# Fitting an antibody to the UPF0297 protein AN477_23500

A tyrosine in a helix stands out at this site on AN477_23500, a UPF0297 protein from Alicyclobacillus, because both chains of the starting antibody Fv touch it. All structures here are computed, and each effect on binding is a judgment drawn from a model's assessment of the interface, not a measurement.

Target sequence: MVNFDHTMRYEAKSENEAAKKAFQLAYRALSEKGYNPVYQIAGYLISGDPAYITNHLDARNTIRRIERDELIEELVRAYAEQHGQNSRG

Starting antibody: VH: QVQLQQSGPRLVRPSQTLSLTCAISGDSITSSGYHWSWIRQSPSRGLEWLGRTIYGGRWSNYYAVSVKSRITVNPDTSRNQFTLQLNSVTPEDTALYYCARLKFEDKGPQFFDYWGQGTLVTVSS VL: QSALTQPASVSGSPGQSITISCTGTSSDIGSYNAVSWYQQHPDKAPKVLLYDDSKRPSGVSSRFSGSKSGNTASLTISGLQAEDQADYHCSSSASPLSEVFGGGTKLTVL

Predicted structure:
């Protein structure tokens, strides 16, 4: 992103909407198939092997379009936001 | 068909490094849906998973807590093989060592479908 | 100490049914942790009998069946035959990247 504005245009850690939607879809798809979504998503993030994510609802392809470091960054951002780790707006 | 062929020394002295190789034929070590593991077996502890190497665009490794400080698993894509290195061995590391392929279904890793022939490694002075 | 508990030995006569149990914690077995079972004859590598609690790979006899209830998985062998005499191991994916094994069960066919 071109930074012609100040840091607040990023907000305290700009949401990555594509990553957020990919996680939501993967969680839903895995849950519908009766899998443990937390285990499966963690397995994918740690290993990079997309076989952890079901093809159901096209979840595997959707999450693969996003680099794993971007996915992990969004998790850290979301966790920090939820727990008040970032007091700046 | 897929075959896992093990090689390496069968006698290792205490404090040295145990080194084993698993050569894969009939499939690629980078094939999606498979993880490549080392497992050992002893009369007192039974089967014990030691660690794995995983290809997901890059290689990553994950090890059992009991050996994590001493173990390295190294894939070699060009030779289609992977190795086990276990440092600072003691007589308690004496075991029958297997390499194995861990196969996925939709739930992630499910079972070890191909095993090497086994290598009995004795750690003794 | 194995993470999963199996009986050390079981025995049965030809034609009988026997069951081998495999018990762990809820984090080791539970609803989502797939359990697999391996048969190992003397001086041979283990071979998979069941995976995902109850599924049989191609070529495995329907005499082998599996179930899971709570934190206990079970392997049942019906119509016991002499060649079923072997060691049997259960295994679980205890975390996303960790595997654990049971201590093994020696089956003797009388």
């Amino acid at each position: 992103m071109v930074n012609f504005d100040h840091t607040m245009r990023y907000e305290a850690k700009s949401e990555n909407e594509a990553a957020k939607k990919a996680f939501q879809l993967a969680y839903r798809a895995l849950s519908e198939k009766g899998y443990n979504p937390v285990y499966q998503i963690a397995g994918y993030l740690i290993s990079g092997d997309p076989a952890y994510i079901t093809n159901h609802l096209d979840a595997r392809n959707t999450i693969r379009r996003i680099e794993r470091d971007e996915l992990i960054e969004e998790l850290v951002r979301a966790y920090a936001e939820q727990h008040g780790q970032n007091s700046r707006g | 068909q897929v075959q896992l062929q093990q090689s390496g020394p069968r006698l290792v002295r205490p404090s040295q490094t145990l080194s084993l190789t698993c050569a894969i034929s009939g499939d690629s070590i980078t094939s999606s849906g498979y993880h490549w593991s080392w497992i050992r077996q002893s009369p007192s502890r039974g089967l014990e998973w030691l660690g794995r190497t995983i290809y997901g665009g890059r290689w990553s490794n994950y090890y059992a807590v009991s050996v994590k400080s001493r173990i390295t698993v190294n894939p070699d894509t060009s030779r289609n093989q992977f190795t086990l290195q276990l440092n600072s061995v003691t007589p308690e590391d004496t075991a029958l060592y297997y390499c194995a392929r861990l196969k996925f279904e939709d739930k992630g890793p499910q079972f070890f479908d191909y095993w090497g022939q086994g290598t009995l490694v004795t750690v003794s002075s | 100490q194995s993470a999963l508990t199996q009986p050390a030995s079981v025995s049965g006569s030809p034609g009988q049914s026997i069951t081998i149990s495999c018990t762990g914690t809820s984090s080791d077995i539970g609803s989502y942790n797939a359990v697999s079972w391996y048969q190992q004859h003397p001086d041979k590598a283990p071979k998979v009998l069941l995976y995902d609690d109850s599924k049989r790979p191609s070529g495995v006899s329907s005499r082998f069946s599996g179930s899971k209830s709570g934190n206990t998985a079970s392997l049942t062998i019906s119509g016991l035959q002499a060649e079923d005499q072997a060691d049997y191991h259960c295994s679980s994916s205890a975390s996303p990247l960790s595997e654990v094994f049971g201590g093994g069960t020696k089956l003797t066919v009388l």

Numbering runs sequentially along each chain, without an antibody numbering scheme. That tyrosine, target Tyr52, lies against heavy-chain His35 and Phe104 and forms a backbone hydrogen bond with light-chain Pro96.

Each variant is made from, and compared with, the best design so far, called the template. Its swaps are carried forward only if it ranks better.

## The heavy-chain loops

What happens with heavy-chain G33K, in CDR-H1?

Prediction: The variant ranks worse. The glycine only grazes target Asp49 and Ala51, and with lysine the antibody cannot be placed reliably. A long side chain may be hard to fit here, but there are no dependable new contacts to confirm it.

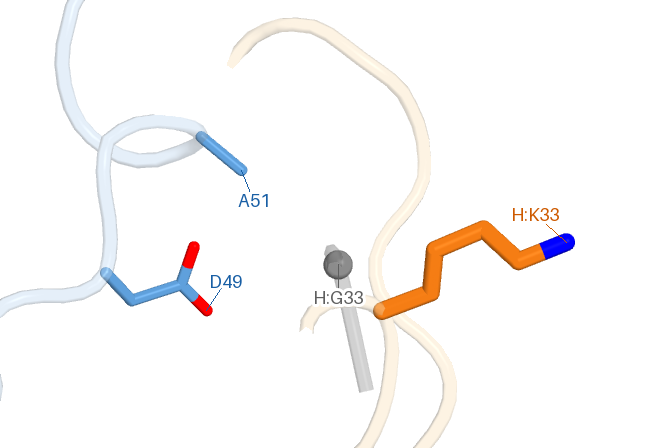
Heavy-chain G33K beside target Asp49 and Ala51, with the old side chain gray, the new one orange and target residues blue. Here and below, any dashes link polar atoms that lie close in one sampled model; only those that persist from model to model count as bonds in the text.

How does heavy-chain K107A, in CDR-H3, fare?

Prediction: Predicted affinity increases greatly, and this variant becomes the template. The lysine rests on target Tyr35, whereas alanine nestles against target Tyr52, Ile53 and Thr54 and makes a backbone hydrogen bond to Gln40. Neighboring heavy-chain Asp106 gains a salt bridge to target Lys33 and a backbone hydrogen bond to Tyr35. The small, neutral side chain probably lets the loop settle differently, outweighing the loss of light-chain Ala94's bond to target Tyr39 and light-chain Pro96's contact with target Ala42.

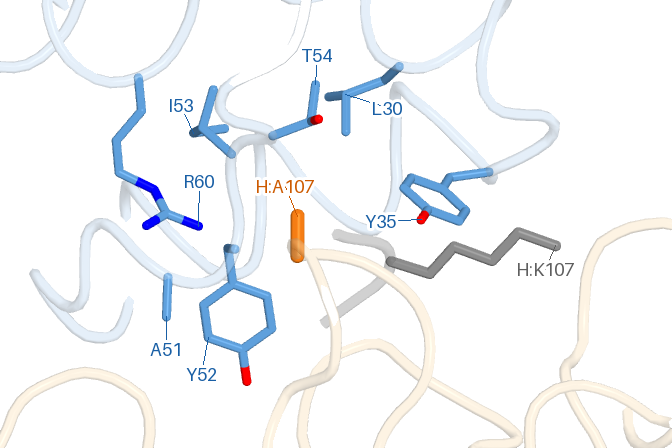
Heavy-chain K107A, with the old binder laid onto the new pose, near target Tyr35, Tyr52, Ile53 and Thr54.

What about heavy-chain G33E in CDR-H1 together with R52S in CDR-H2?

Prediction: The pair ranks worse. Glutamate touches target Ala51 and forms a salt bridge with Arg60, but the hydrogen bonds from heavy-chain Gly33 and Ser32 to target Asp49 disappear. The new serine loses the arginine's faint contact with target Tyr52. Neither swap is isolated, though the added salt bridge evidently does not cover their combined cost.

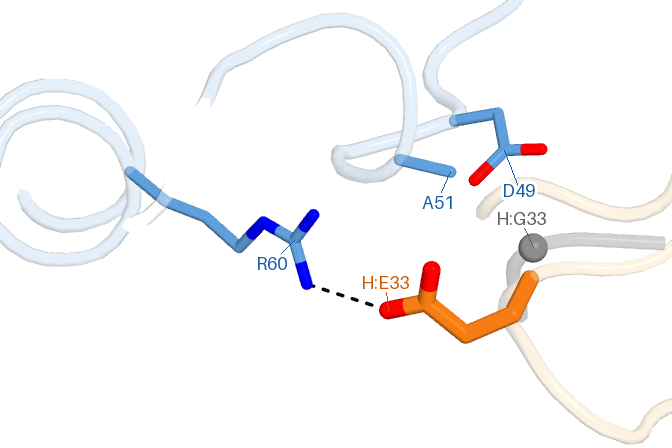
Heavy-chain G33E with target Asp49, Ala51 and Arg60.

What follows from heavy-chain S32N in CDR-H1 plus F104W in CDR-H3?

Prediction: Predicted affinity decreases. Asparagine trades serine's hydrogen bond to target Asp49 for contact with Pro50. Tryptophan covers target Ala51 and Tyr52 as phenylalanine does, while heavy-chain Pro109 leaves target Tyr35. The larger ring may nudge CDR-H3, but either swap could be responsible.

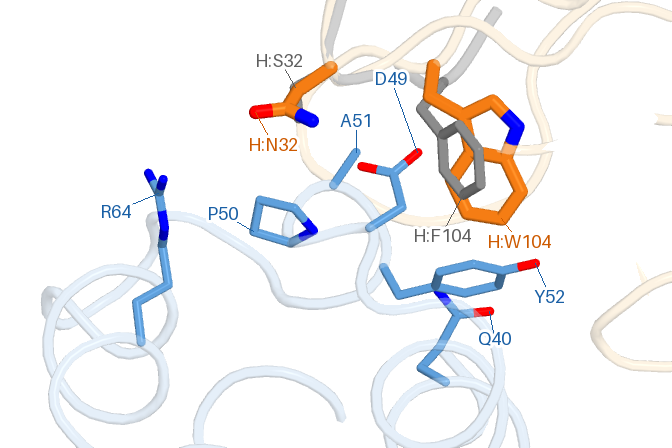
Heavy-chain F104W and S32N near target Asp49, Pro50, Ala51 and Tyr52.

## CDR-L3 and the helix it faces

Does light-chain A94S make a difference?

Prediction: The ranking is about the same. Alanine and serine both merely brush target Tyr39, and the added hydroxyl finds no steady partner on the target.

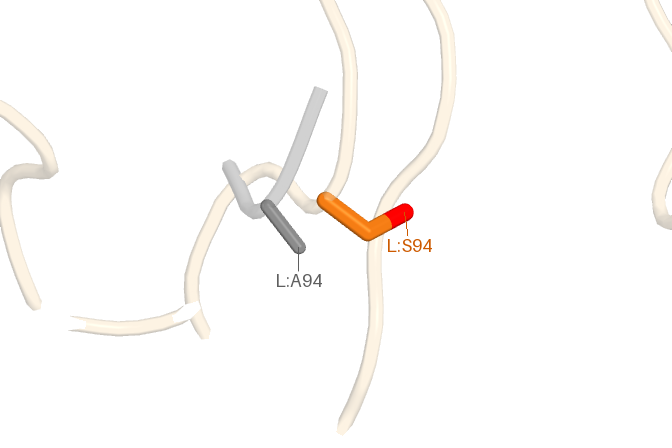
Light-chain A94S, with no target residue close enough to draw.

How does light-chain L97Y compare?

Prediction: Predicted affinity is essentially unchanged. Leucine leans on target Ile46. Tyrosine keeps that contact, reaches target Gly43 and Tyr52, and hydrogen-bonds to the backbone of Ala42. However, heavy-chain Tyr62 loses its bond to the backbone of target Ile46, which may offset the gains.

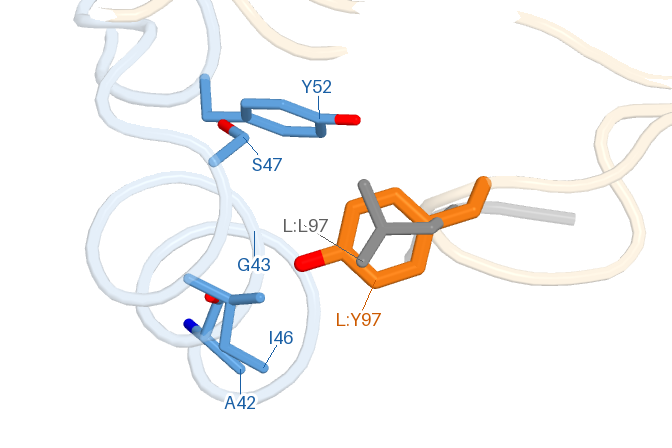
Light-chain L97Y among target Ala42, Gly43, Ile46 and Tyr52.

## CDR-H3 and neighboring loops

What does heavy-chain F104L do in CDR-H3?

Prediction: It ranks about level with the template. Leucine sits against target Ala51 and Tyr52 just as phenylalanine does, suggesting that a nonpolar side chain can cover this patch without an aromatic ring.

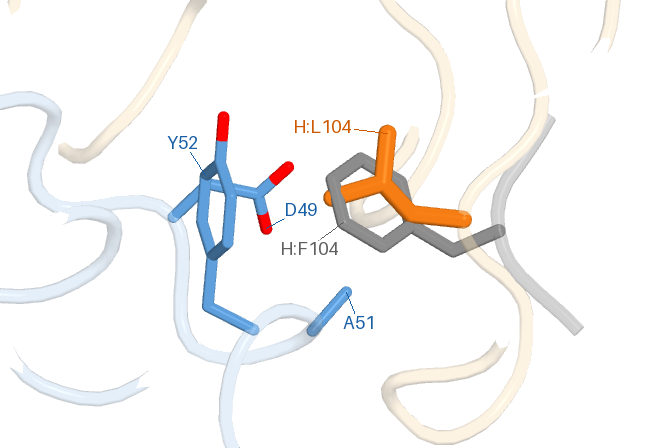
Heavy-chain F104L beside target Asp49, Ala51 and Tyr52.

And heavy-chain F104I, at the same position?

Prediction: Predicted affinity again holds steady. Isoleucine, which branches closer to the backbone, also meets target Ala51 and Tyr52. Heavy-chain Tyr62 loses its hydrogen bond and packing with target Ile46, at no clear net cost.

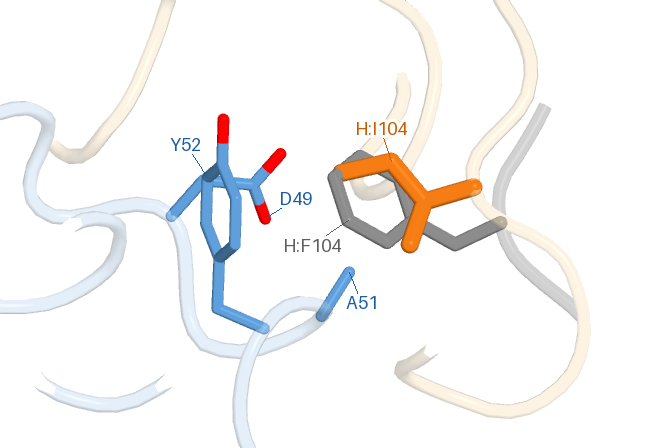
Heavy-chain F104I beside target Asp49, Ala51 and Tyr52.

What comes of pairing heavy-chain S32G in CDR-H1 with A107D in CDR-H3?

Prediction: This variant ranks worse. Glycine gives up serine's hydrogen bond to target Asp49. Aspartate abandons alanine's contacts with target Gln40, Tyr52, Ile53 and Thr54 to form a salt bridge with Lys33, while heavy-chain Asp106 switches from target Lys33 to Arg60. The light-chain contacts lost with K107A return. Like lysine, aspartate may be too large or too charged for alanine's niche, although the accompanying swap clouds that inference.

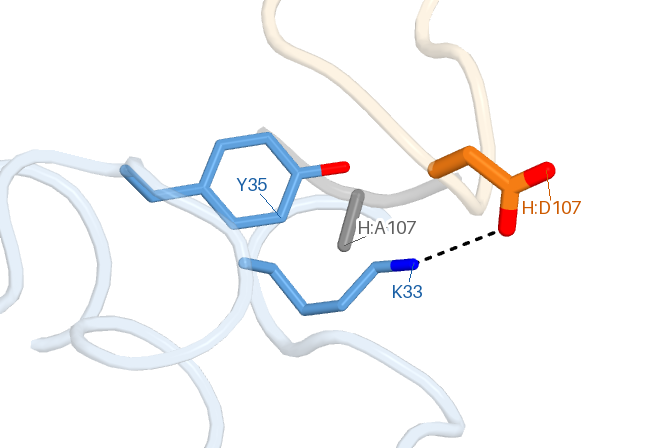
Heavy-chain A107D, with the old binder laid onto the new pose, near target Lys33 and Tyr35.

Where does light-chain Y32W, in CDR-L1, rank?

Prediction: It ranks about the same. Tyrosine lies along target Tyr35 and Asn36, and the broader tryptophan also reaches Pro37 without evident benefit.

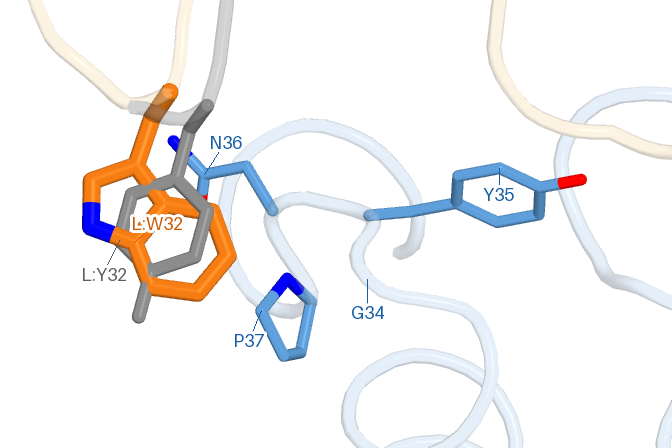
Light-chain Y32W with target Gly34, Tyr35, Asn36 and Pro37.

What if CDR-H3 takes both heavy-chain D106I and P109V?

Prediction: Predicted affinity decreases sharply. Aspartate forms a salt bridge with target Lys33 and hydrogen bonds with Tyr35 and Thr54, whereas nonpolar isoleucine only skims target Tyr35, Ala51 and Arg60. Valine loses proline's contact with target Tyr35. Hydrogen bonds from heavy-chain Ala107 to target Gln40, and from CDR-H1 to target Asp49, also vanish. Losing the charged anchor, proline's rigidity or both may unsettle the loop.

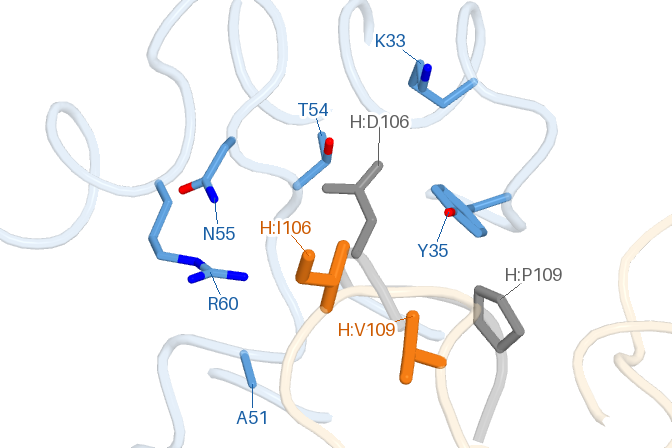
Heavy-chain D106I and P109V near target Lys33, Tyr35, Thr54 and Arg60.

## Around target Asp49 and Asn36

How does heavy-chain Y55P, in CDR-H2, turn out?

Prediction: The ranking hardly moves. Tyrosine has only a glancing contact with target Asp49, and proline has no lasting one. Heavy-chain Ile54 shifts from target Ser47 to Asp49, and heavy-chain Ser60 bonds to the backbone of target Ser47. Heavy-chain Ser32 and Gly33 lose their bonds to target Asp49, so those bonds appear replaceable.

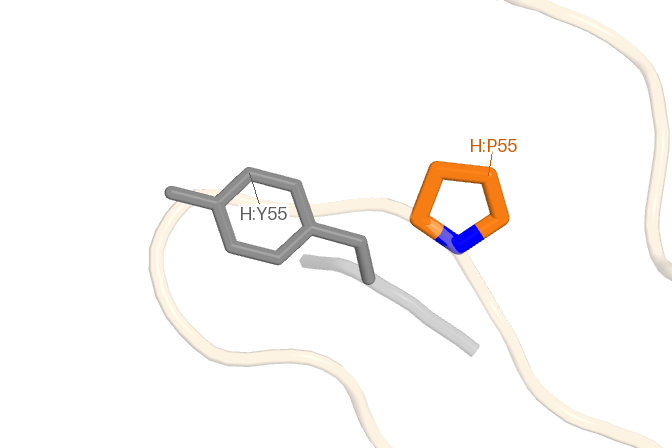
Heavy-chain Y55P, with no target residue near enough to be shown.

What is the effect of heavy-chain F104I with G108A, both in CDR-H3?

Prediction: Predicted affinity stays about where it is. Isoleucine preserves the contacts with target Ala51 and Tyr52. Alanine rests on target Tyr35, where glycine only brushes Tyr35 and Gln40, so the extra methyl group seems to be tolerated.

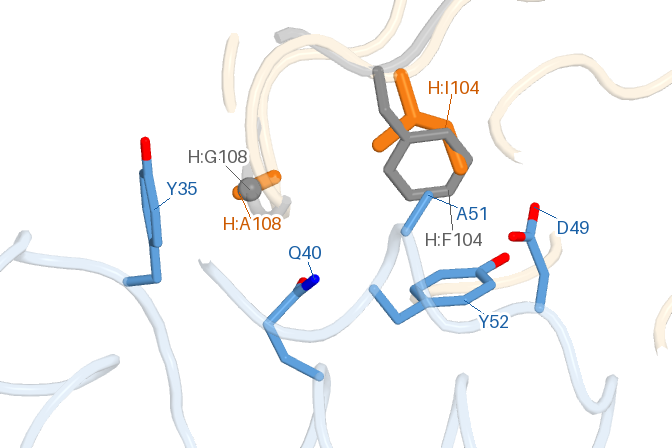
Heavy-chain F104I and G108A with target Tyr35, Gln40, Ala51 and Tyr52.

What about heavy-chain G56A in CDR-H2 alongside light-chain A34Y in CDR-L1?

Prediction: The variant ranks better and becomes the template, adding both swaps to heavy-chain K107A. Heavy-chain Ala56 exchanges glycine's backbone hydrogen bond to target Arg68 for packing against Asp49. Light-chain Ala34 has no stable target contact, but tyrosine reaches target Asn36, Tyr39 and Gln40, hydrogen-bonding to Gln40 and the Asn36 backbone.

Further backbone hydrogen bonds link heavy-chain Glu105 to target Tyr35 and light-chain Tyr32 to target Asn36, while heavy-chain Ser32 and Gly33 lose their bonds to target Asp49. A ring tipped with a hydroxyl plausibly suits the aromatic and amide groups it meets, but neither swap is tested alone, so the gain belongs to the pair.

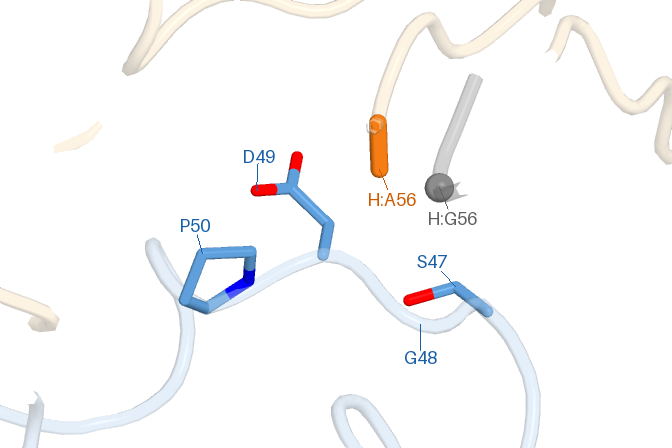
Heavy-chain G56A beside target Ser47, Gly48, Asp49 and Pro50.

How does light-chain Y32W fare on this template?

Prediction: Predicted affinity shows no clear change. Both residues lie against target Tyr39 and make a backbone hydrogen bond to Asn36, so either ring appears to serve at this CDR-L1 position.

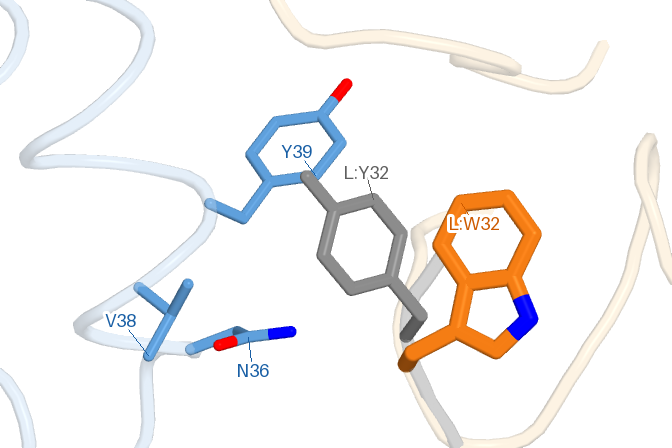
Light-chain Y32W near target Asn36, Val38 and Tyr39.

What results from heavy-chain I54R in CDR-H2 combined with F104I in CDR-H3?

Prediction: The combination ranks far worse. In the template, heavy-chain Ile54 touches target Asp49 and heavy-chain Phe104 covers target Ala51 and Tyr52. The variant has no trustworthy placement, so its contacts cannot explain the drop. Since F104I is neutral on the earlier template, arginine is the likelier cause, perhaps being too long for the space despite the nearby negative charge.

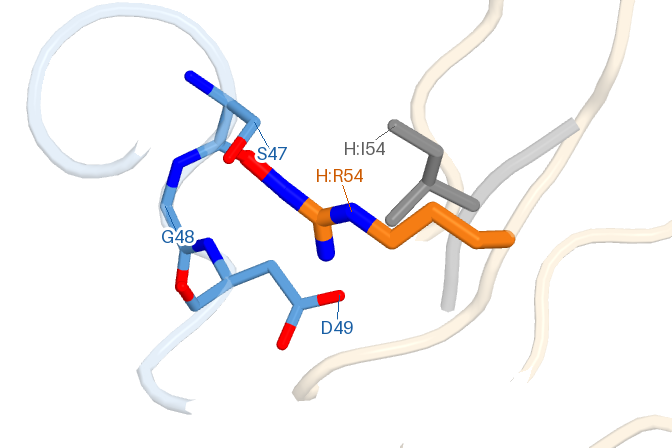
Heavy-chain I54R with target Ser47, Gly48 and Asp49.

## The whole interface

The best design carries heavy-chain G56A and K107A and light-chain A34Y. It ranks far better than the start, and its interface is predicted with confidence.

Final antibody: VH: QVQLQQSGPRLVRPSQTLSLTCAISGDSITSSGYHWSWIRQSPSRGLEWLGRTIYAGRWSNYYAVSVKSRITVNPDTSRNQFTLQLNSVTPEDTALYYCARLKFEDAGPQFFDYWGQGTLVTVSS VL: QSALTQPASVSGSPGQSITISCTGTSSDIGSYNYVSWYQQHPDKAPKVLLYDDSKRPSGVSSRFSGSKSGNTASLTISGLQAEDQADYHCSSSASPLSEVFGGGTKLTVL

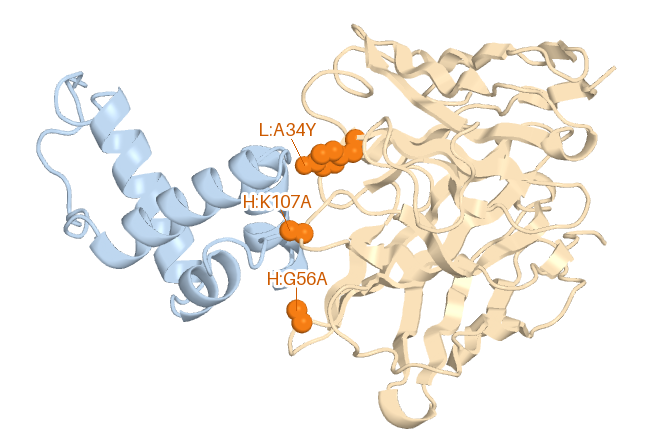
The whole final complex, with the target pale blue, the binder pale orange and side chains that differ from the start as orange spheres.

The predictions favor, most clearly, a small, neutral alanine at heavy-chain 107, against target Ile53 and Thr54. Around it, they favor keeping heavy-chain Asp106 for target Lys33 and heavy-chain Pro109 for target Tyr35. Phenylalanine, leucine and isoleucine serve about equally at heavy-chain 104, over target Ala51 and Tyr52.

They also favor tyrosine at light-chain 34, facing target Asn36, Tyr39 and Gln40, in combination with alanine at heavy-chain 56. Light-chain 32 accepts tyrosine or tryptophan. The modelled interface further rests on heavy-chain His35 and Ile54 at target Asp49, and on light-chain Pro96 and Leu97 across target Tyr39, Ile46 and Tyr52.

The predictions argue against charged side chains at heavy-chain 33 and 107. On the less certain evidence of paired swaps, they also disfavor arginine at heavy-chain 54, heavy-chain S32N with F104W, and replacing heavy-chain Asp106 and Pro109 together. Extra contacts or a new salt bridge do not by themselves ensure higher predicted affinity.